The starting design is a nanobody set against a CheW-like domain-containing protein from Hungatella. All structures and binding effects described here come from computation, not from measurement.

Target sequence: MEQETLDRESLYLNYEGQWELMALEQVEVILPCPDMIEVPGAPEKIVGMIYHAGGLIPVFRPEKGMKTVPKKAPACVVLIRKEDGSLYGMAADEVTGGDAIDTVYE

Starting binder: QWQLVESGGGLVQAGGSLRLSCTASGFRFDDQMVAWYRQTAGNEREWVAFIVGPDFADYAKSVKGRFTISRDNAKNTVYLQMNSLKPEDTAVYYCATWIVDRSEARAQKYWGQGTPVTVSS

Numbering runs sequentially along each chain rather than by an antibody scheme. The binder's CDR3 follows a target loop: Trp98 rests against target Val39 and Ala42, while Ala105 and Ala107 form backbone hydrogen bonds with target Glu38, and Arg106 forms a salt bridge to it. In CDR2, Phe50, Val52 and Phe56 cover a hydrophobic patch that includes target Ile46, Pro58 and Phe60. Beside them, binder Asp58 pairs with target Lys45.

## Round 1: W98F

Problem: True or false: W98F, in CDR3, weakens predicted binding.

Solution: False, predicted binding becomes stronger, and W98F enters the baseline. Phe98 gives up tryptophan's hydrogen bond to the backbone of target Pro40, but keeps contact with Val39 and Ala42 and adds Gly41. Binder Ala107 also settles against target Val39. The smaller ring probably fits this loop well enough to outweigh the lost bond.

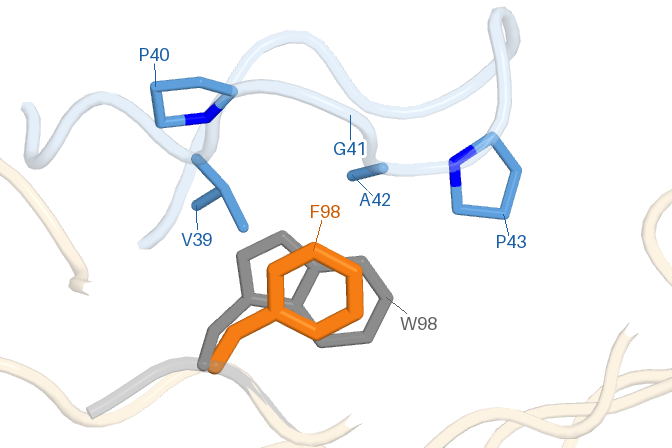
W98F beside target Val39 through Pro43, with the old side chain gray, the new one orange and target residues blue. Here and below, any dashes link polar atoms that lie close in one sampled model; only those that persist from model to model count as bonds in the text.

## Round 2: D58G

Problem: Can I order D58G without worrying about losing binding?

Solution: No, binding is predicted to drop sharply, so Asp58 stays. Glycine loses the salt bridge to target Lys45 and makes no lasting contact of its own, while binder Arg106 stops leaning on target Glu38. The missing charge pair is the likely cause, though glycine may also loosen the backbone.

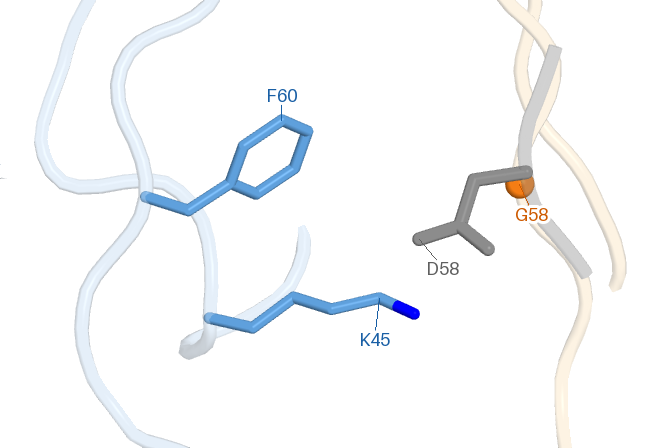
D58G with target Lys45 and Phe60.

## Round 3: Q32N

Problem: I'm curious whether Q32N, in CDR1, leaves the target bound more firmly than the baseline does.

Solution: Yes, more firmly in the prediction, and Q32N is carried forward. Gln32 only grazes target Tyr51 and Leu56, and the shorter Asn32 grazes Leu56 alone. Elsewhere, binder Val52 gains contact with target Met49, so the benefit may be indirect.

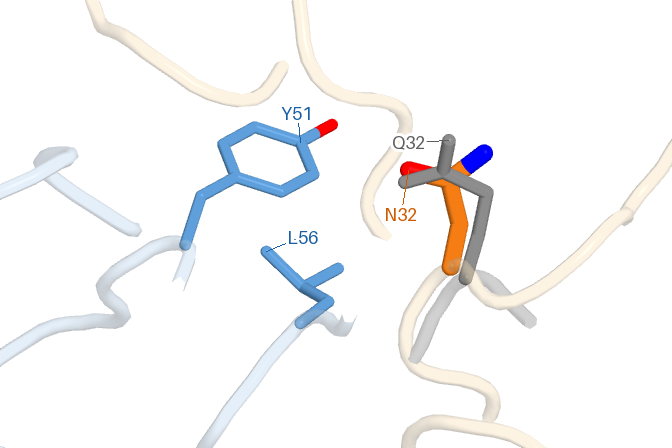
Q32N with target Tyr51 and Leu56.

## Round 4: F98L

Problem: Before I put F98L on the order sheet, tell me: does it hurt binding?

Solution: Yes, predicted binding suffers badly, and Phe98 stays. Where the ring meets target Val39, Gly41 and Ala42, leucine reaches only Ala42. Binder Val52 also loses target Met49. Leucine is hydrophobic too, but its branched tip apparently cannot cover this loop as a flat ring does.

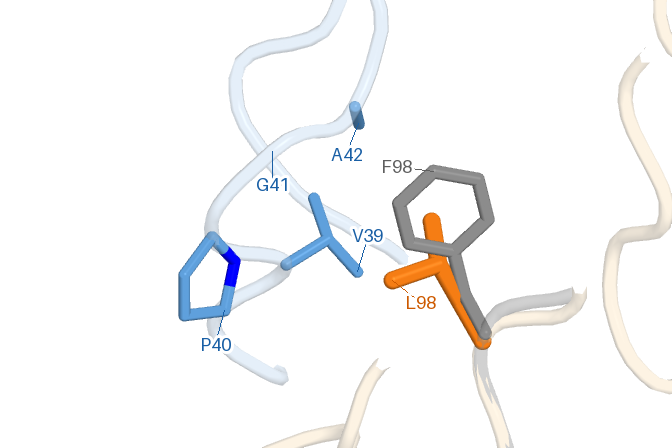
F98L with target Val39 through Ala42.

## Round 5: V52T

Problem: Does the V52T variant show enhanced affinity over the baseline?

Solution: No, computed affinity is greatly diminished, and Val52 stays. Threonine keeps valine's contacts with target Met49 and Pro58 but loses Leu56. Binder Lys109 drops its hydrogen bond to target Gly41, while binder Arg106 regains close contact with target Glu38. Threonine is about valine's size, so the likely cost is a hydroxyl placed among nonpolar neighbors.

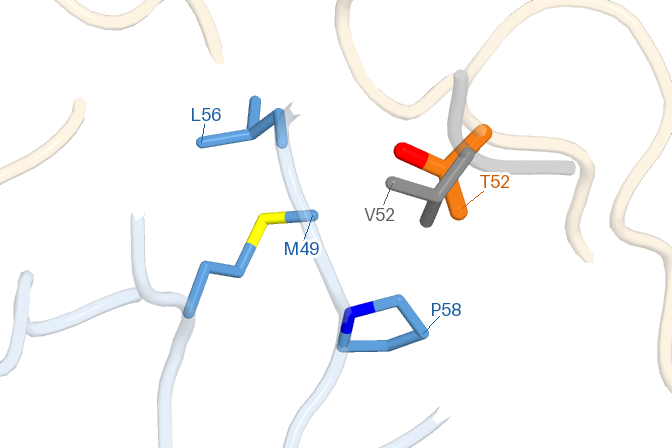
V52T with target Met49, Leu56 and Pro58.

## Round 6: N32D

Problem: Determine whether the N32D variant retains, exceeds, or falls short of the baseline's binding.

Solution: It is predicted to retain it, and the baseline keeps Asn32. Both side chains just brush target Leu56, and binder Met33 picks up target Ile46. At this peripheral position, a negative charge seems acceptable on a side chain of similar shape.

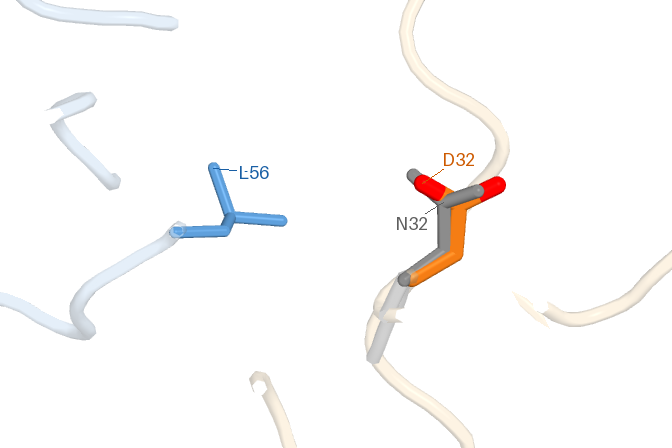
N32D with target Leu56.

## Round 7: F98W

Problem: True or false: F98W, now alongside Asn32, weakens predicted binding.

Solution: True, predicted binding becomes weaker, so Phe98 remains. Tryptophan restores the hydrogen bond to target Pro40 and still meets Val39, Gly41 and Ala42, and binder Arg106 gains contact with target Glu38. However, binder Val52 and Ala107 lose target Met49 and Val39, respectively. The larger ring may disturb the surrounding fit.

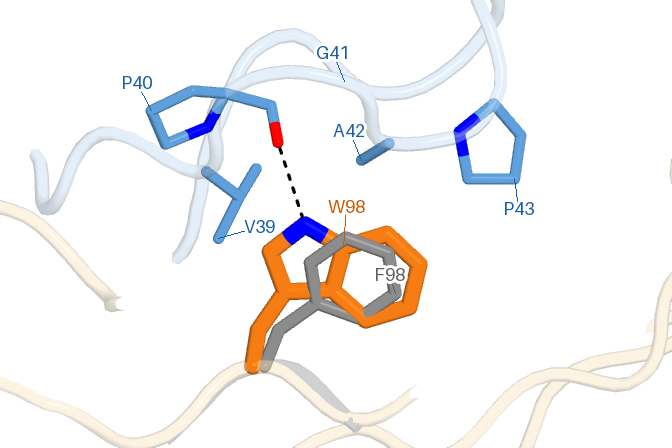
F98W with target Val39 through Pro43.

## Round 8: K109E

Problem: Can I order K109E, in CDR3, without worrying about losing binding?

Solution: Yes, binding is expected to improve, and K109E joins the baseline. Lys109 donates a hydrogen bond to the backbone of target Gly41, which Glu109 only skims. Binder Arg106 regains close contact with target Glu38, but that also happens in variants that fare worse. The contacts do not explain this gain.

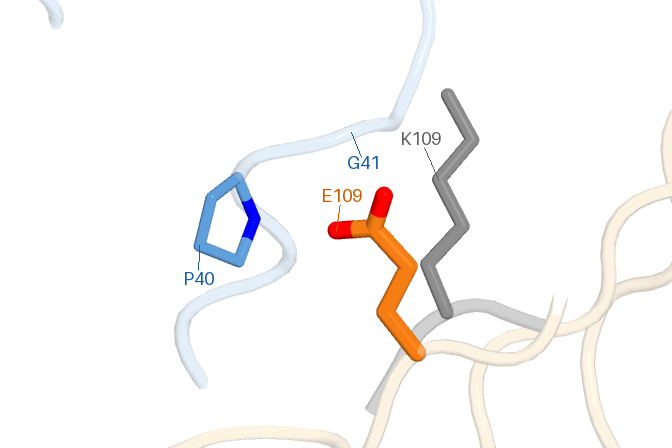
K109E with target Pro40 and Gly41.

## Round 9: F98I

Problem: I would appreciate your insight: does F98I leave the target bound more firmly than the baseline does?

Solution: No, far less firmly by prediction, and Phe98 stays. In this baseline the ring lies against target Val39 and Gly41. With isoleucine, the binder cannot be placed reliably, so there are no new contacts to compare. Together with F98L, this suggests that the position needs an aromatic face.

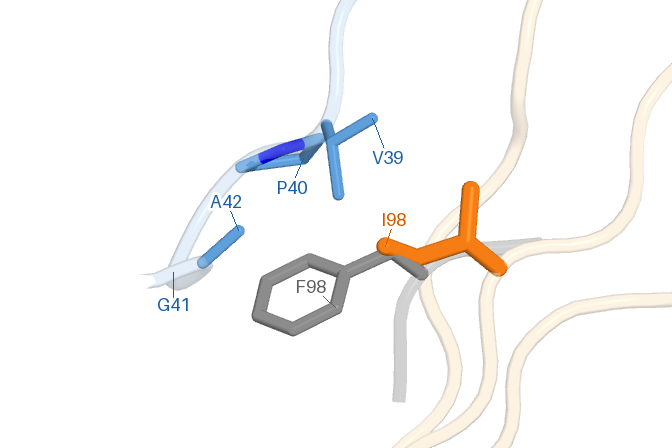
F98I with target Val39 through Ala42.

## Round 10: N32I

Problem: Before N32I goes on the order sheet, does it hurt binding?

Solution: Yes, modelled binding suffers greatly, so Asn32 stays. Isoleucine loses the faint touch on target Leu56, although binder Met33 and Arg102 gain target Ile46 and Tyr51, respectively. These contacts hardly account for so large a drop. With asparagine and aspartate level, and glutamine behind asparagine, the position seems to prefer a short polar side chain.

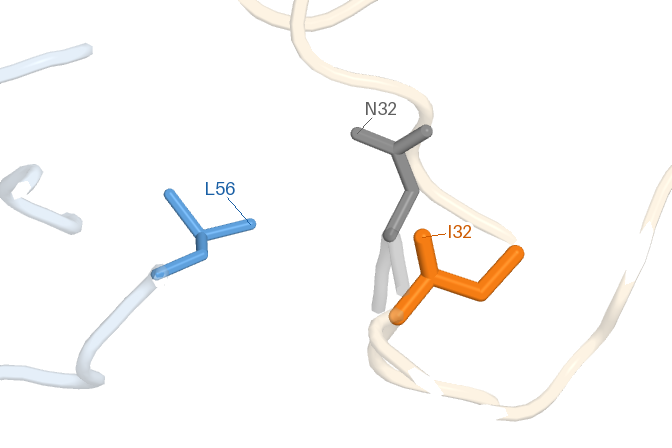
N32I with target Leu56.

## Round 11: F50Y

Problem: Does F50Y, in CDR2, enhance affinity over the baseline?

Solution: No, predicted affinity is much diminished, and Phe50 stays. Tyrosine still meets target Ile46 and Phe60 but loses Pro43. Binder Val52 loses target Met49, while binder Met33 gains target Ile46. The replacement adds only a hydroxyl, which probably crowds this hydrophobic patch or is buried without a partner.

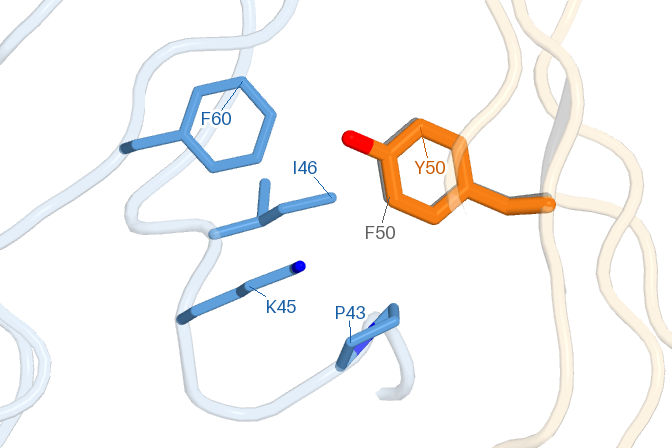
F50Y with target Pro43, Lys45, Ile46 and Phe60.

## Round 12: A105H

Problem: Determine whether A105H retains, exceeds, or falls short of the baseline's binding.

Solution: It retains it in the computation, and Ala105 stays. Histidine preserves the backbone hydrogen bond with target Glu38 and adds a hydrogen bond to target Asp35. Binder Met33 and Arg102 also gain target Ile46 and Tyr51, respectively. The additions bring no clear benefit, in the new bond's case perhaps because water serves both partners about as well.

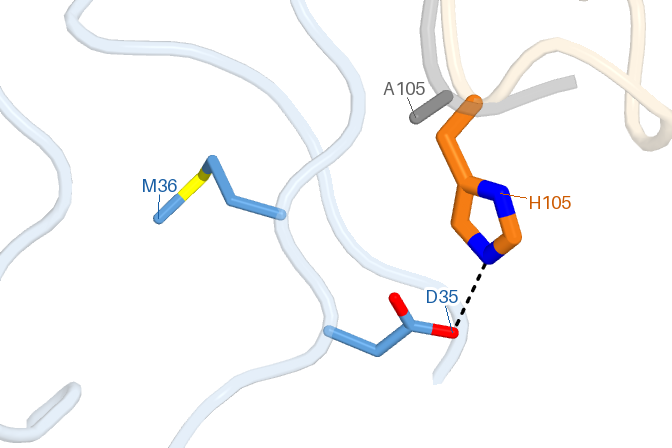
A105H with target Asp35 and Met36.

## Round 13: V52I

Problem: True or false: V52I weakens predicted binding.

Solution: True, it is predicted to bind more weakly, so Val52 remains. Isoleucine meets the same target residues as valine, Met49, Leu56 and Pro58, so the contacts alone give no reason. Perhaps the extra carbon overfills the space. Read alongside V52T, this suggests that both size and polarity matter here.

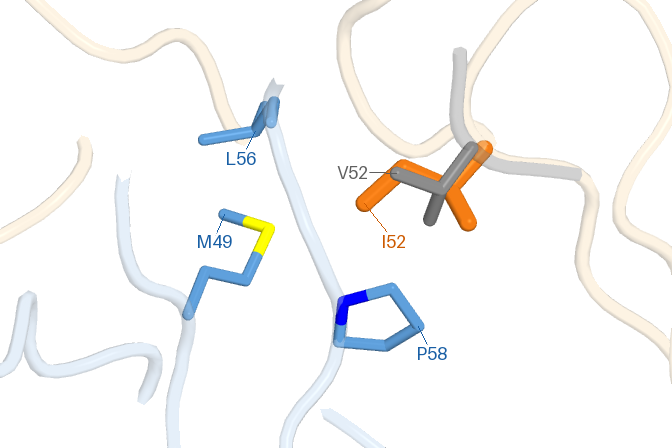
V52I with target Met49, Leu56 and Pro58.

## Round 14: F98W

Problem: With Glu109 now in the binder, can I order F98W without worrying about losing binding?

Solution: No, binding is again expected to drop, and Phe98 stays. Tryptophan keeps target Val39 and Gly41 and adds Ala42 and the hydrogen bond to Pro40, while binder Met33 gains target Ile46. The added contacts do not explain a loss, but accommodating the bulkier ring may cost more than they return.

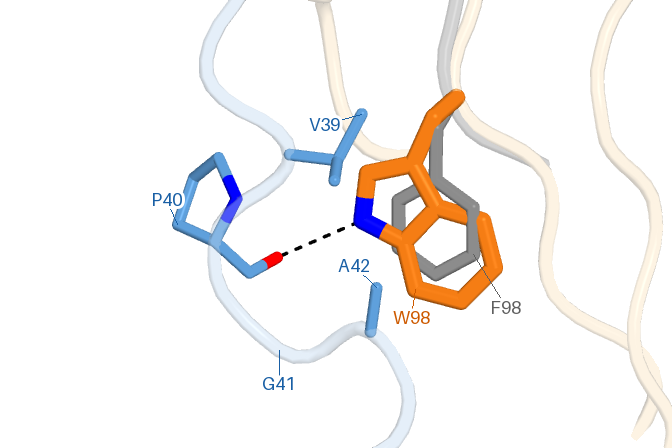
F98W with target Val39 through Ala42.

## Round 15: A107L

Problem: I'm curious whether A107L holds the target more firmly than the baseline does.

Solution: No, the predicted hold is far less firm, and Ala107 stays. Alanine bonds backbone to backbone with target Glu38 and nestles against Val39. The leucine variant yields no trustworthy arrangement of the complex. With the two main chains so close, there is probably little room for more than a methyl group.

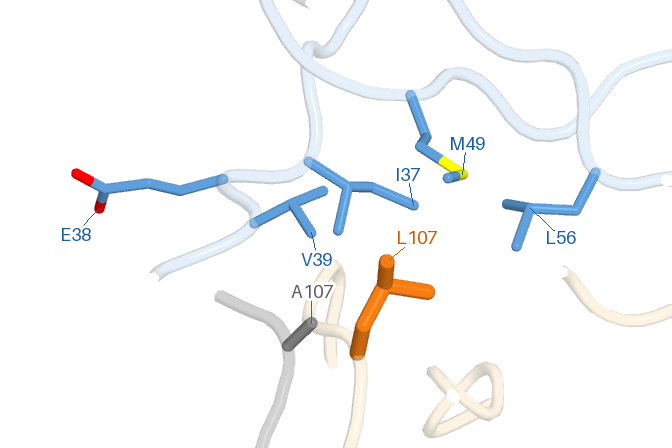
A107L with target Ile37, Glu38, Val39, Met49 and Leu56.

## Round 16: Y59F

Problem: Before I order Y59F, in CDR2, tell me: does it hurt binding?

Solution: No, it is predicted to be essentially neutral, and the baseline keeps Tyr59. Either ring makes only glancing contact with target Lys45, so the hydroxyl appears to contribute little to the interface.

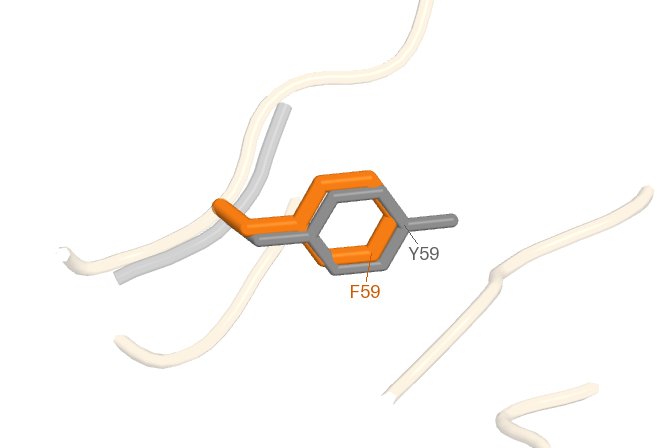
Y59F, with no target residue near enough to be drawn.

## Round 17: A105V

Problem: Does the A105V variant show enhanced affinity over the baseline?

Solution: No, computed affinity is comparable, and Ala105 stays. Valine keeps the backbone hydrogen bond with target Glu38, although binder Arg106 no longer lies against that residue. Alanine, histidine and valine fare alike, suggesting that this position works mainly through its backbone.

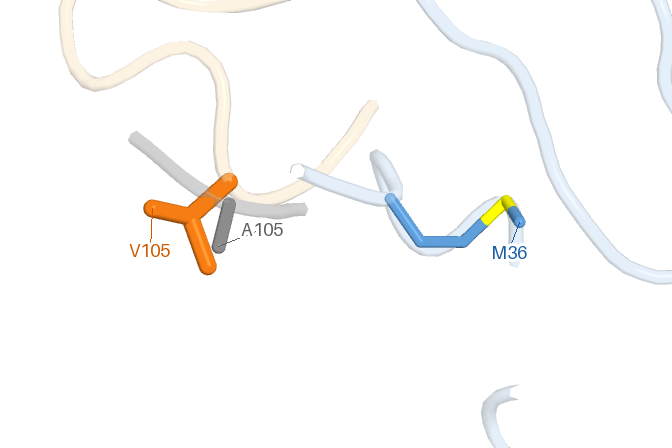
A105V with target Met36.

## What the predictions favor

The best design in the series carries W98F, Q32N and K109E, and its predicted binding is far better than that of the starting design.

Final binder: QWQLVESGGGLVQAGGSLRLSCTASGFRFDDNMVAWYRQTAGNEREWVAFIVGPDFADYAKSVKGRFTISRDNAKNTVYLQMNSLKPEDTAVYYCATFIVDRSEARAQEYWGQGTPVTVSS

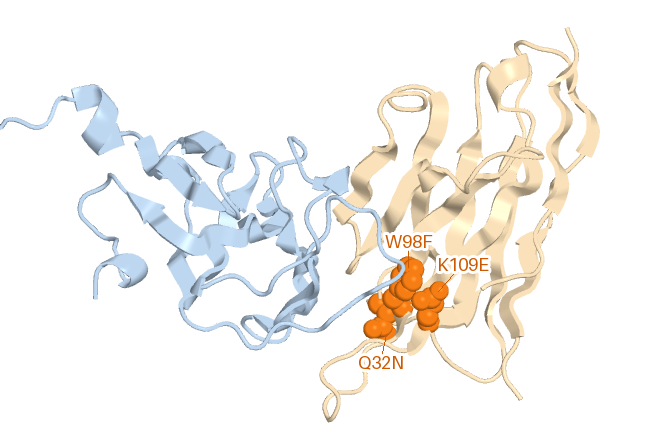
The final complex, with the target pale blue, the binder pale orange and the side chains changed by W98F, Q32N and K109E as orange spheres.

Along the target loop from Glu38 to Ala42, the predictions favor phenylalanine at binder position 98, ahead of tryptophan and far ahead of leucine or isoleucine. They also favor a small alanine at binder position 107, where the backbones pair, next to the salt bridge from Arg106 to target Glu38. Over the hydrophobic patch, they favor the nonpolar binder residues Phe50 and Val52, with an acidic Asp58 facing target Lys45.

At the binder's edges, the predictions prefer a short polar residue at 32 and glutamate over lysine at 109, and they tolerate the replacements tried at 59 and 105. They argue against hydroxyls at 50 or 52, extra bulk at 52 or 107, isoleucine at 32, glycine at 58, and giving up the ring at 98.